# Design review: a minibinder against a staphylococcal DUF2977 protein

An isoleucine marks this site, sitting where a target strand gives way to a glycine-rich loop and meeting both a helix and a strand of the binder. The target is a DUF2977 domain-containing protein from Staphylococcus, and the design is a 90-residue minibinder. All structures and binding effects described here are computed, and none is measured.

Target sequence: MQILLNKENEITSYATIGGFENGIEIEKYPDTFTEMFEPRMFKYVDGAIVKNDNFNKTDDSQIKVKSYEERILALEETVSTQQSQIQELINNQSQA

Starting design: SPSYYEYLIPERNIERLVEANIEYFAERGIKRVLIEIVRLRRGFRVDVYDEKGRRKNAVYFPAFEQAETFMLRLKERFERLGIEVELKIN

A model of the two together, with the target as the first chain:
């Protein structure tokens, strides 16, 4: 797993496969890390993930999200449109 | 809000993550994937499962738009390689 750190050594993101520019590779992390994670909830200190004493769950405004059904439908429509465009390009390339 | 801008993932990192996932699944001959966006208390996690239901990747994004971009780019790239893709938003 790779993690991203800010200037305060607080963890701001993670990825199990792949990595980040300036990412840090770690082998061990708490079993609940990927489920409980919020930006700045943890720090990386002396090769270990530790809880950040300066973290306050009430500080940040929540990100508003459209209904999941609306997002699914929009994504499916976008992908269908892209597939049609790609097929059209393939058909044009196949013509001599 | 200003707080979520601070945690946005740079585009070059999103591309790096996409390429790594494509390589990982293609090299292992995986023929079907499930890509799921999971809403967290703050932000989103994108999970990528193999055909046996094993989670191979988990990536955190602060904004839904970035999770969506990552998922859609993965879908396009996997399908280009003949890998079947299922999408789910939770």
């Amino acid at each position: 797993m790779q993690i991203l750190l800010n200037k305060e050594n607080e963890i701001t993101s993670y990825a199990t496969i792949g990595g980040f520019e300036n990412g840090i590779e770690i082998e061990k992390y708490p079993d609940t890390f990927t489920e409980m994670f919020e930006p700045r909830m943890f720090k990386y200190v002396d090769g270990a993930i530790v809880k950040n004493d300066n973290f306050n769950k009430t500080d940040d405004s929540q990100i508003k999200v459209k209904s999941y059904e609306e997002r699914i439908l929009a994504l499916e429509e976008t992908v269908s449109t892209q597939q049609s465009q790609i097929q059209e390009l393939i058909n044009n390339q196949s013509q001599a | 809000s200003p707080s979520y801008y601070e945690y946005l993932i740079p585009e070059r990192n999103i591309e790096r993550l996409v390429e790594a996932n494509i390589e990982y699944f293609a090299e292992r001959g995986i023929k079907r994937v499930l890509i799921e966006i999971v809403r967290l208390r703050r932000g989103f996690r994108v999970d990528v499962y193999d055909e046996k239901g094993r989670r191979k990747n988990a990536v955190y994004f602060p904004a839904f738009e970035q999770a969506e971009t990552f998922m859609l780019r993965l879908k396009e790239r996997f399908e280009r390689l003949g890998i079947e893709v299922e999408l789910k938003i939770n």

At the start, the binder's third strand pairs with the target backbone between Ser13 and Thr16. Its second helix covers the target loop from Ile17 to Glu21, while binder arginines form salt bridges with target Glu21, Glu35 and Glu38. Each round makes one replacement in the current lead, initially the starting design.

## The rim of the interface

Round 1 tries Arg39His, which makes for an essentially unchanged binder in the prediction. The arginine, on the binder's first strand, only grazes target Tyr68, and the histidine finds no lasting partner as the binder repositions. There seems to be little contact here to lose, and Arg39 stays.

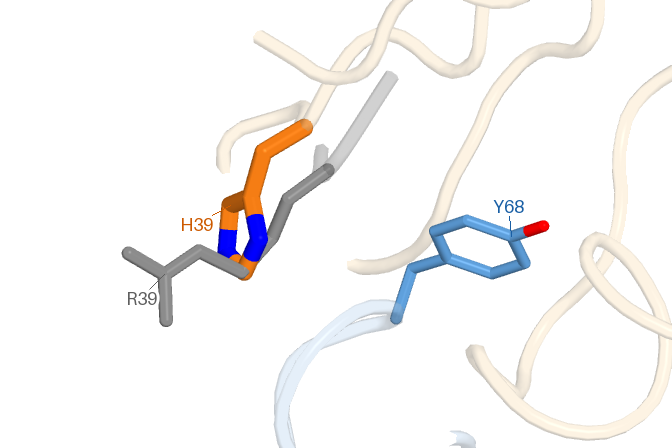
Arg39His near target Tyr68, with the old side chain in gray, the new one in orange and the target in blue. These views use one predicted model apiece and draw its polar contacts as dashes; the discussion ignores those that don't recur across predictions.

The short version for Asn21Thr in round 2: likely no change in predicted binding. Either side chain at this second-helix position just brushes target Ile17. In the adjusted pose, binder Leu17 reaches target Phe20, while binder Asn57 loses its hydrogen bond to the backbone of target Thr16. These changes may cancel, and the replacement is dropped.

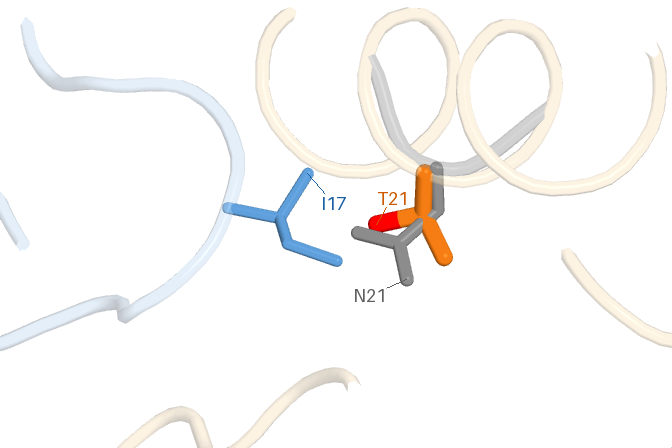
Asn21Thr beside target Ile17, with the old binder laid onto the new pose.

With Phe44Tyr applied in round 3, modelled binding is roughly maintained. The phenylalanine, on the binder's second strand, has no stable target contact. Tyrosine adds a hydroxyl and the binder moves, but the new ring only skims target Tyr68, apparently too lightly to matter. Phe44 remains.

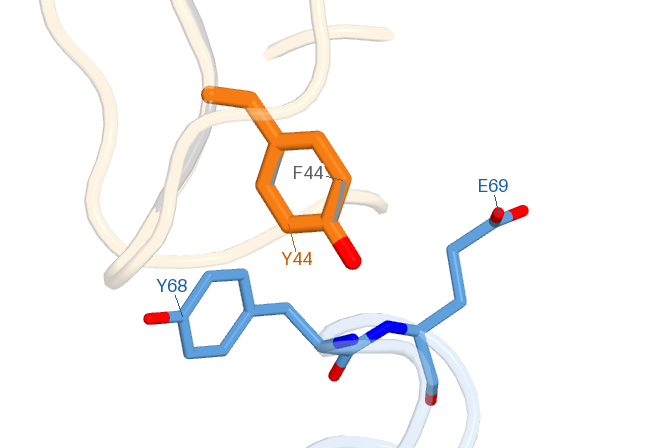
Phe44Tyr near target Tyr68 and Glu69, with the old binder superimposed on the new pose.

Under Arg12Thr in round 4, computed affinity hardly moves. The short threonine, on the second helix, cannot keep the arginine's salt bridge to target Glu21 and retains only a faint contact. As the binder resettles, its Glu65 forms a salt bridge with target Arg71, which may compensate. The current lead keeps Arg12.

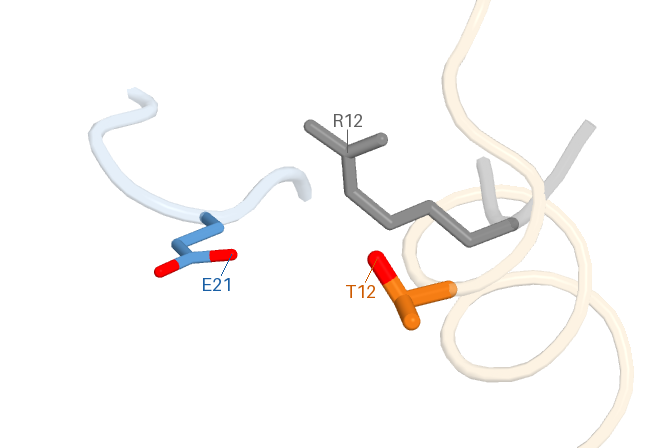
Arg12Thr beside target Glu21.

The predicted binding call for Ala63His in round 5 is no change. This loop alanine has no steady partner, whereas histidine is long and polar enough to hydrogen-bond to target Tyr68. The pose alters, and binder Glu65 again pairs with target Arg71. The contacts do not explain why these additions bring no gain, and Ala63 stays.

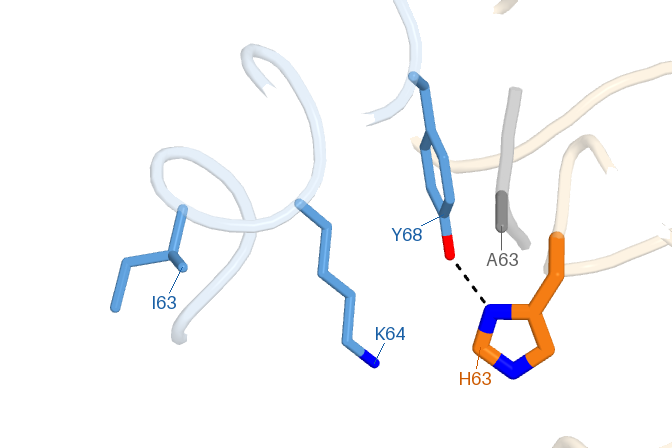
Ala63His with target Ile63, Lys64 and Tyr68.

## The second helix and the target loop

With the current lead as the baseline, Asn13Asp in round 6 raises predicted affinity. Like the asparagine, the aspartate on the second helix rests against target Phe20 and hydrogen-bonds to the backbone of target Glu21. It also brings a negative charge close to that glutamate, which would ordinarily be a cost.

The binder settles differently, however, and its Arg16 now lies against target Glu21. The aspartate may help position that arginine, whose charge could in turn soften the repulsion, though the contacts at position 13 alone do not explain the gain. Asp13 is carried forward.

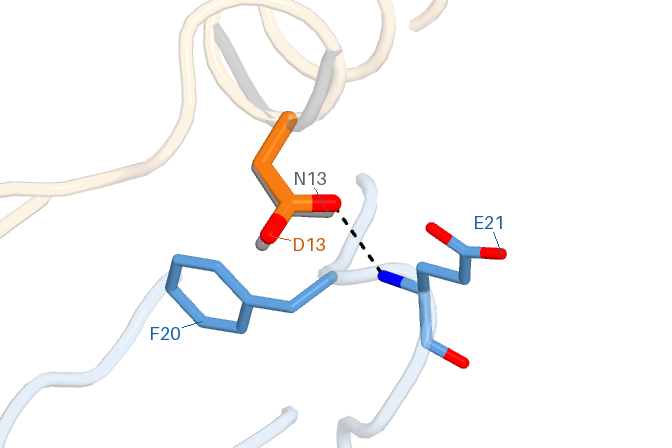
Asn13Asp with target Phe20 and Glu21, the old binder laid onto the new pose.

## The third strand and its surroundings

In round 7, Phe64Leu makes for a binder of about the same expected strength. The phenylalanine, on the third helix, leans on target Ile72, while the smaller leucine only grazes target Arg71 and Ile72. Binder Ala58 also loses contact with target Thr34. Neither loss appears to matter much, and Phe64 is retained.

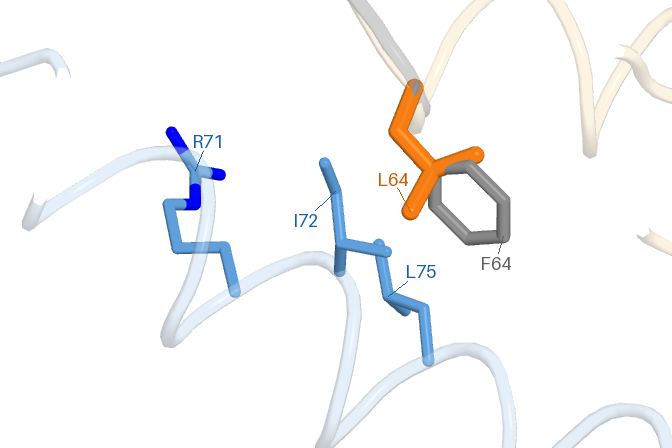
Phe64Leu near target Arg71, Ile72 and Leu75, with the old binder overlaid on the new pose.

The short version for Lys56Pro in round 8: likely no change in modelled binding. The lysine, on the third strand, sits loosely by target Thr16 and Ile17. With proline, the backbone here hydrogen-bonds to Thr16, and binder Ala20 and Asn21 close onto Ile17. Binder Asn57 meanwhile loses its hydrogen bonds to the backbone of those target residues, which suggests an even trade. The proline is not kept.

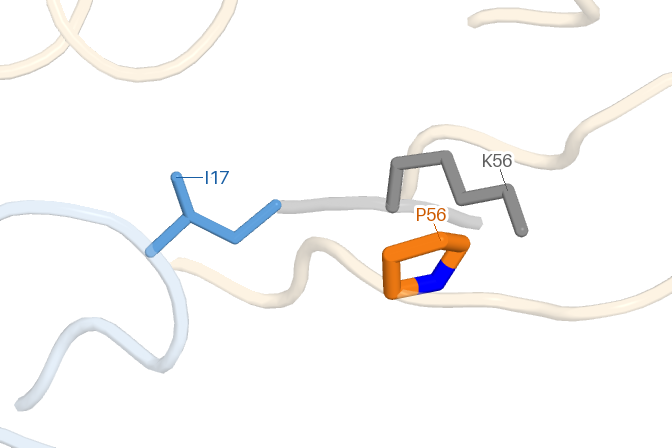
Lys56Pro beside target Ile17.

With Arg42Glu applied in round 9, binding is predicted to hold about level. In the current lead, this loop arginine lies against target Glu38, Ser61 and Val65, with a salt bridge to Glu38 and a hydrogen bond to Ser61. Glutamate keeps only the packing against Glu38, and in the altered pose binder Arg41 leaves target Lys57. The contacts do not explain why reversing the charge costs so little. Arg42 stays.

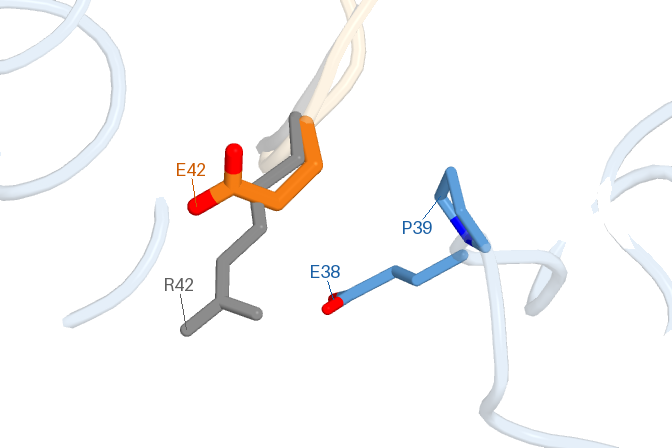
Arg42Glu near target Glu38 and Pro39, with the old binder superimposed on the new pose.

Under Asn57Ser in round 10, computed affinity moves upward. The asparagine, on the third strand, hydrogen-bonds to target Thr16 and to the backbone of Thr16 and Ile17. Serine gives up those bonds but still rests against Ile17.

Elsewhere, binder Leu17 meets target Phe20, binder Asn21 meets target Ile17, and binder Tyr5 hydrogen-bonds to target Arg71, while binder Arg45 and Ala58 stop packing against target Thr34. A plausible reading is that the smaller side chain lets the second helix fit more closely over the target loop. Ser57 joins Asp13 in the current lead.

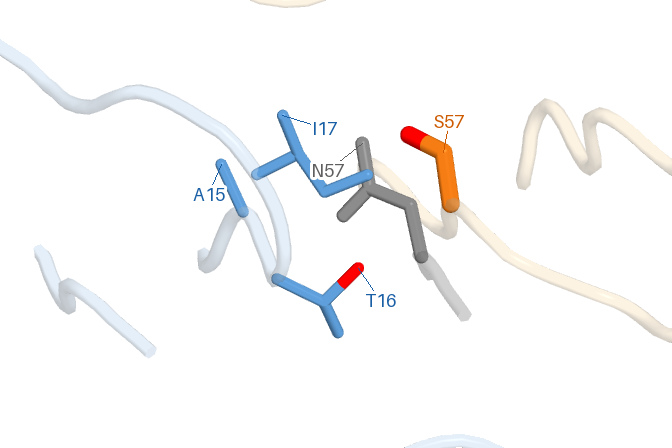
Asn57Ser with target Ala15, Thr16 and Ile17.

## The first and second helices

The predicted binding call for Arg16Gln in round 11 is no change. The arginine, on the second helix, lies across target Phe20 and Glu21, whereas the shorter, neutral glutamine only skims them and Gly19. Binder Tyr5 loses its bond to target Arg71, and binder Ile89 parts from target Leu75. This tolerance cautions against crediting Arg16 alone for the gain in round 6. The arginine is retained.

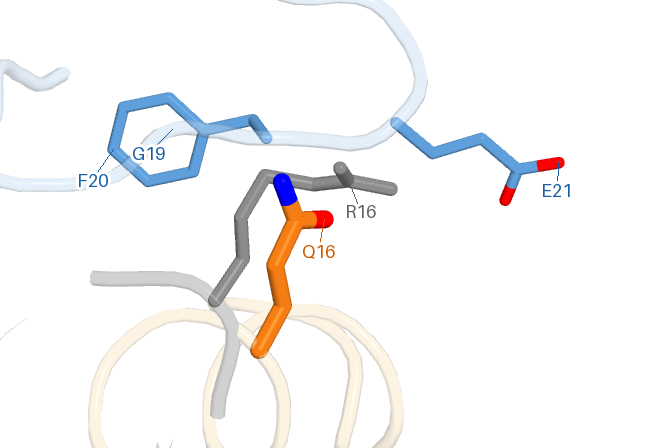
Arg16Gln with target Gly19, Phe20 and Glu21.

Relative to the current lead, Tyr4Asp in round 12 keeps expected affinity near baseline. The tyrosine, on the first helix, rests on target Ile63. Aspartate trades that for a glancing contact with target Tyr68, and the bond from binder Tyr5 to target Arg71 again disappears. These outlying contacts seem to contribute little, and Tyr4 remains.

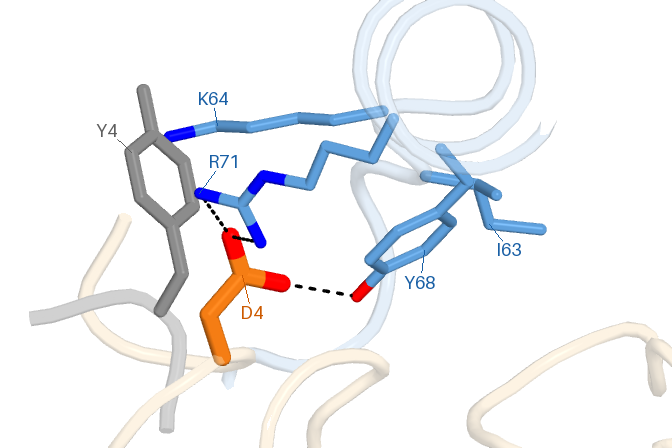
Tyr4Asp with target Ile63, Lys64, Tyr68 and Arg71.

## The strand pairing and the aromatic patch

In round 13, Tyr60Pro makes for a roughly unchanged binder in the model. The tyrosine, on the third strand, forms backbone hydrogen bonds with target Ser13 and Tyr14 and nestles against those residues, Phe37 and Pro39. Proline, which has no backbone NH, loses the bonds and touches only target Tyr14 and Phe37.

Binder Tyr5 and Leu17 also let go of target Arg71 and Phe20, respectively. A new hydrogen bond from the backbone of binder Lys56 to target Thr16 may offset some of this, but the contacts do not fully explain the tolerance. The proline is set aside.

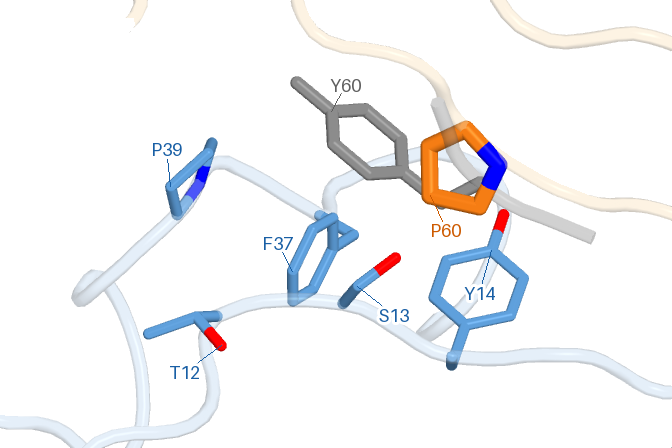
Tyr60Pro with target Thr12, Ser13, Tyr14, Phe37 and Pro39.

The short version for Tyr7Asn in round 14: likely no change in computed binding. This first-helix tyrosine spans target Thr12, Pro39 and Arg40, while asparagine reaches only Thr12. Binder Tyr5 and Leu17 lose the same contacts as in round 13. In possible compensation, binder Glu65 settles against target Arg71, and binder Met71 and Leu72 against target Leu75. Tyr7 stays.

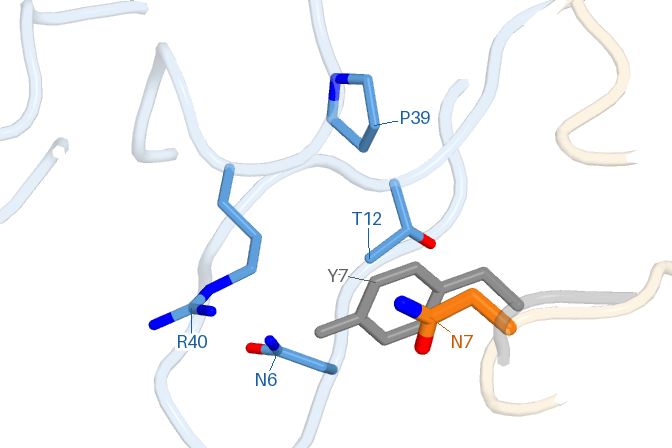
Tyr7Asn with target Asn6, Thr12, Pro39 and Arg40.

With Lys56His applied in round 15, predicted binding is broadly maintained. As with proline at this third-strand position, the lysine's light touch on target Thr16 and Ile17 gives way to a backbone hydrogen bond to Thr16. Binder Tyr5 loses target Arg71, and binder Phe64 and Ile89 lose target Leu75. Such different side chains faring alike suggests a permissive position, and Lys56 is kept.

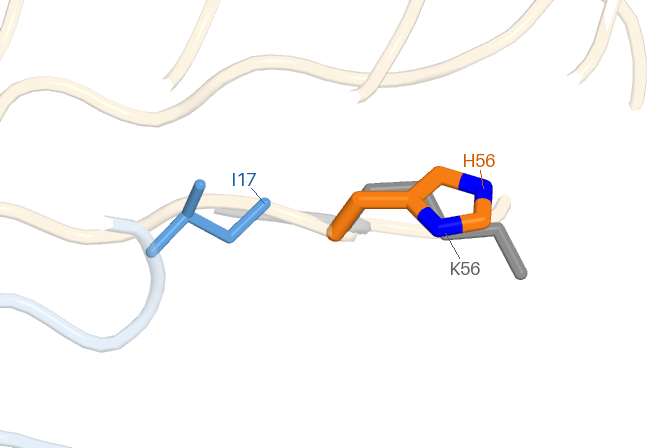
Lys56His beside target Ile17, with the old binder overlaid on the new pose.

Under Tyr60Trp in round 16, modelled affinity moves upward. Tryptophan preserves the tyrosine's backbone hydrogen bonds and touches the same target residues: Ser13, Tyr14, Phe37 and Pro39. The binder repositions, and its Tyr5, Leu17 and Phe64 lose target Arg71, Phe20 and Leu75, respectively.

No new partner accounts for the gain. The broader indole may cover this largely nonpolar patch more fully, although proline's equal standing with tyrosine shows that size alone is no rule. Trp60 is carried forward.

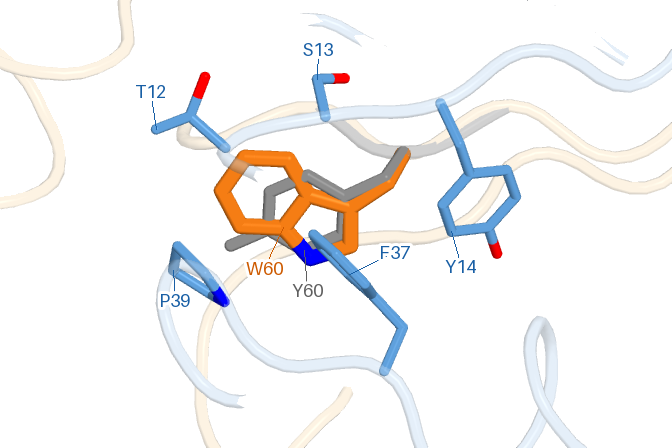
Tyr60Trp with target Thr12, Ser13, Tyr14, Phe37 and Pro39, the old binder laid onto the new pose.

## The interface as a whole

The best design combines Asn13Asp, Asn57Ser and Tyr60Trp. It is predicted to bind far better than the starting design, and its interface is modelled with confidence.

Final design: SPSYYEYLIPERDIERLVEANIEYFAERGIKRVLIEIVRLRRGFRVDVYDEKGRRKSAVWFPAFEQAETFMLRLKERFERLGIEVELKIN

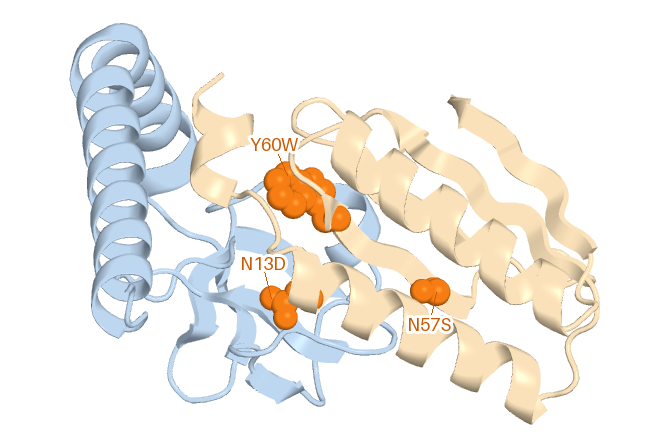
The final complex, with the target in pale blue, the binder in pale orange and the side chains that differ from the start as orange spheres.

The predictions favor a binder whose strand pairs with target Tyr14 and Thr16 through binder positions 60 and 58, with Val59 against target Ala15. Of the side chains tried, tryptophan does best at 60, facing target Tyr14, Phe37 and Pro39, and a small serine does best at 57, beside target Ile17. On the second helix they favor aspartate at 13, next to target Phe20 and the Glu21 backbone. Binder Leu17 covers the target's loop glycines, and binder Ala20, Asn21 and Tyr24 gather around target Ile17.

Around this core, binder Arg12, Arg41, Arg45 and Arg55 pair with target glutamates, although Arg12 appears dispensable and the other three are untested. No replacement is predicted to be clearly harmful, so what to avoid is mainly unproductive effort: chasing contacts with target Tyr68, Arg71 or Leu75, varying binder position 56, or judging a side chain only by its own hydrogen bonds and charge. The modelled gains all lie along the target stretch from Ser13 to Glu21 and the aromatic patch beside it.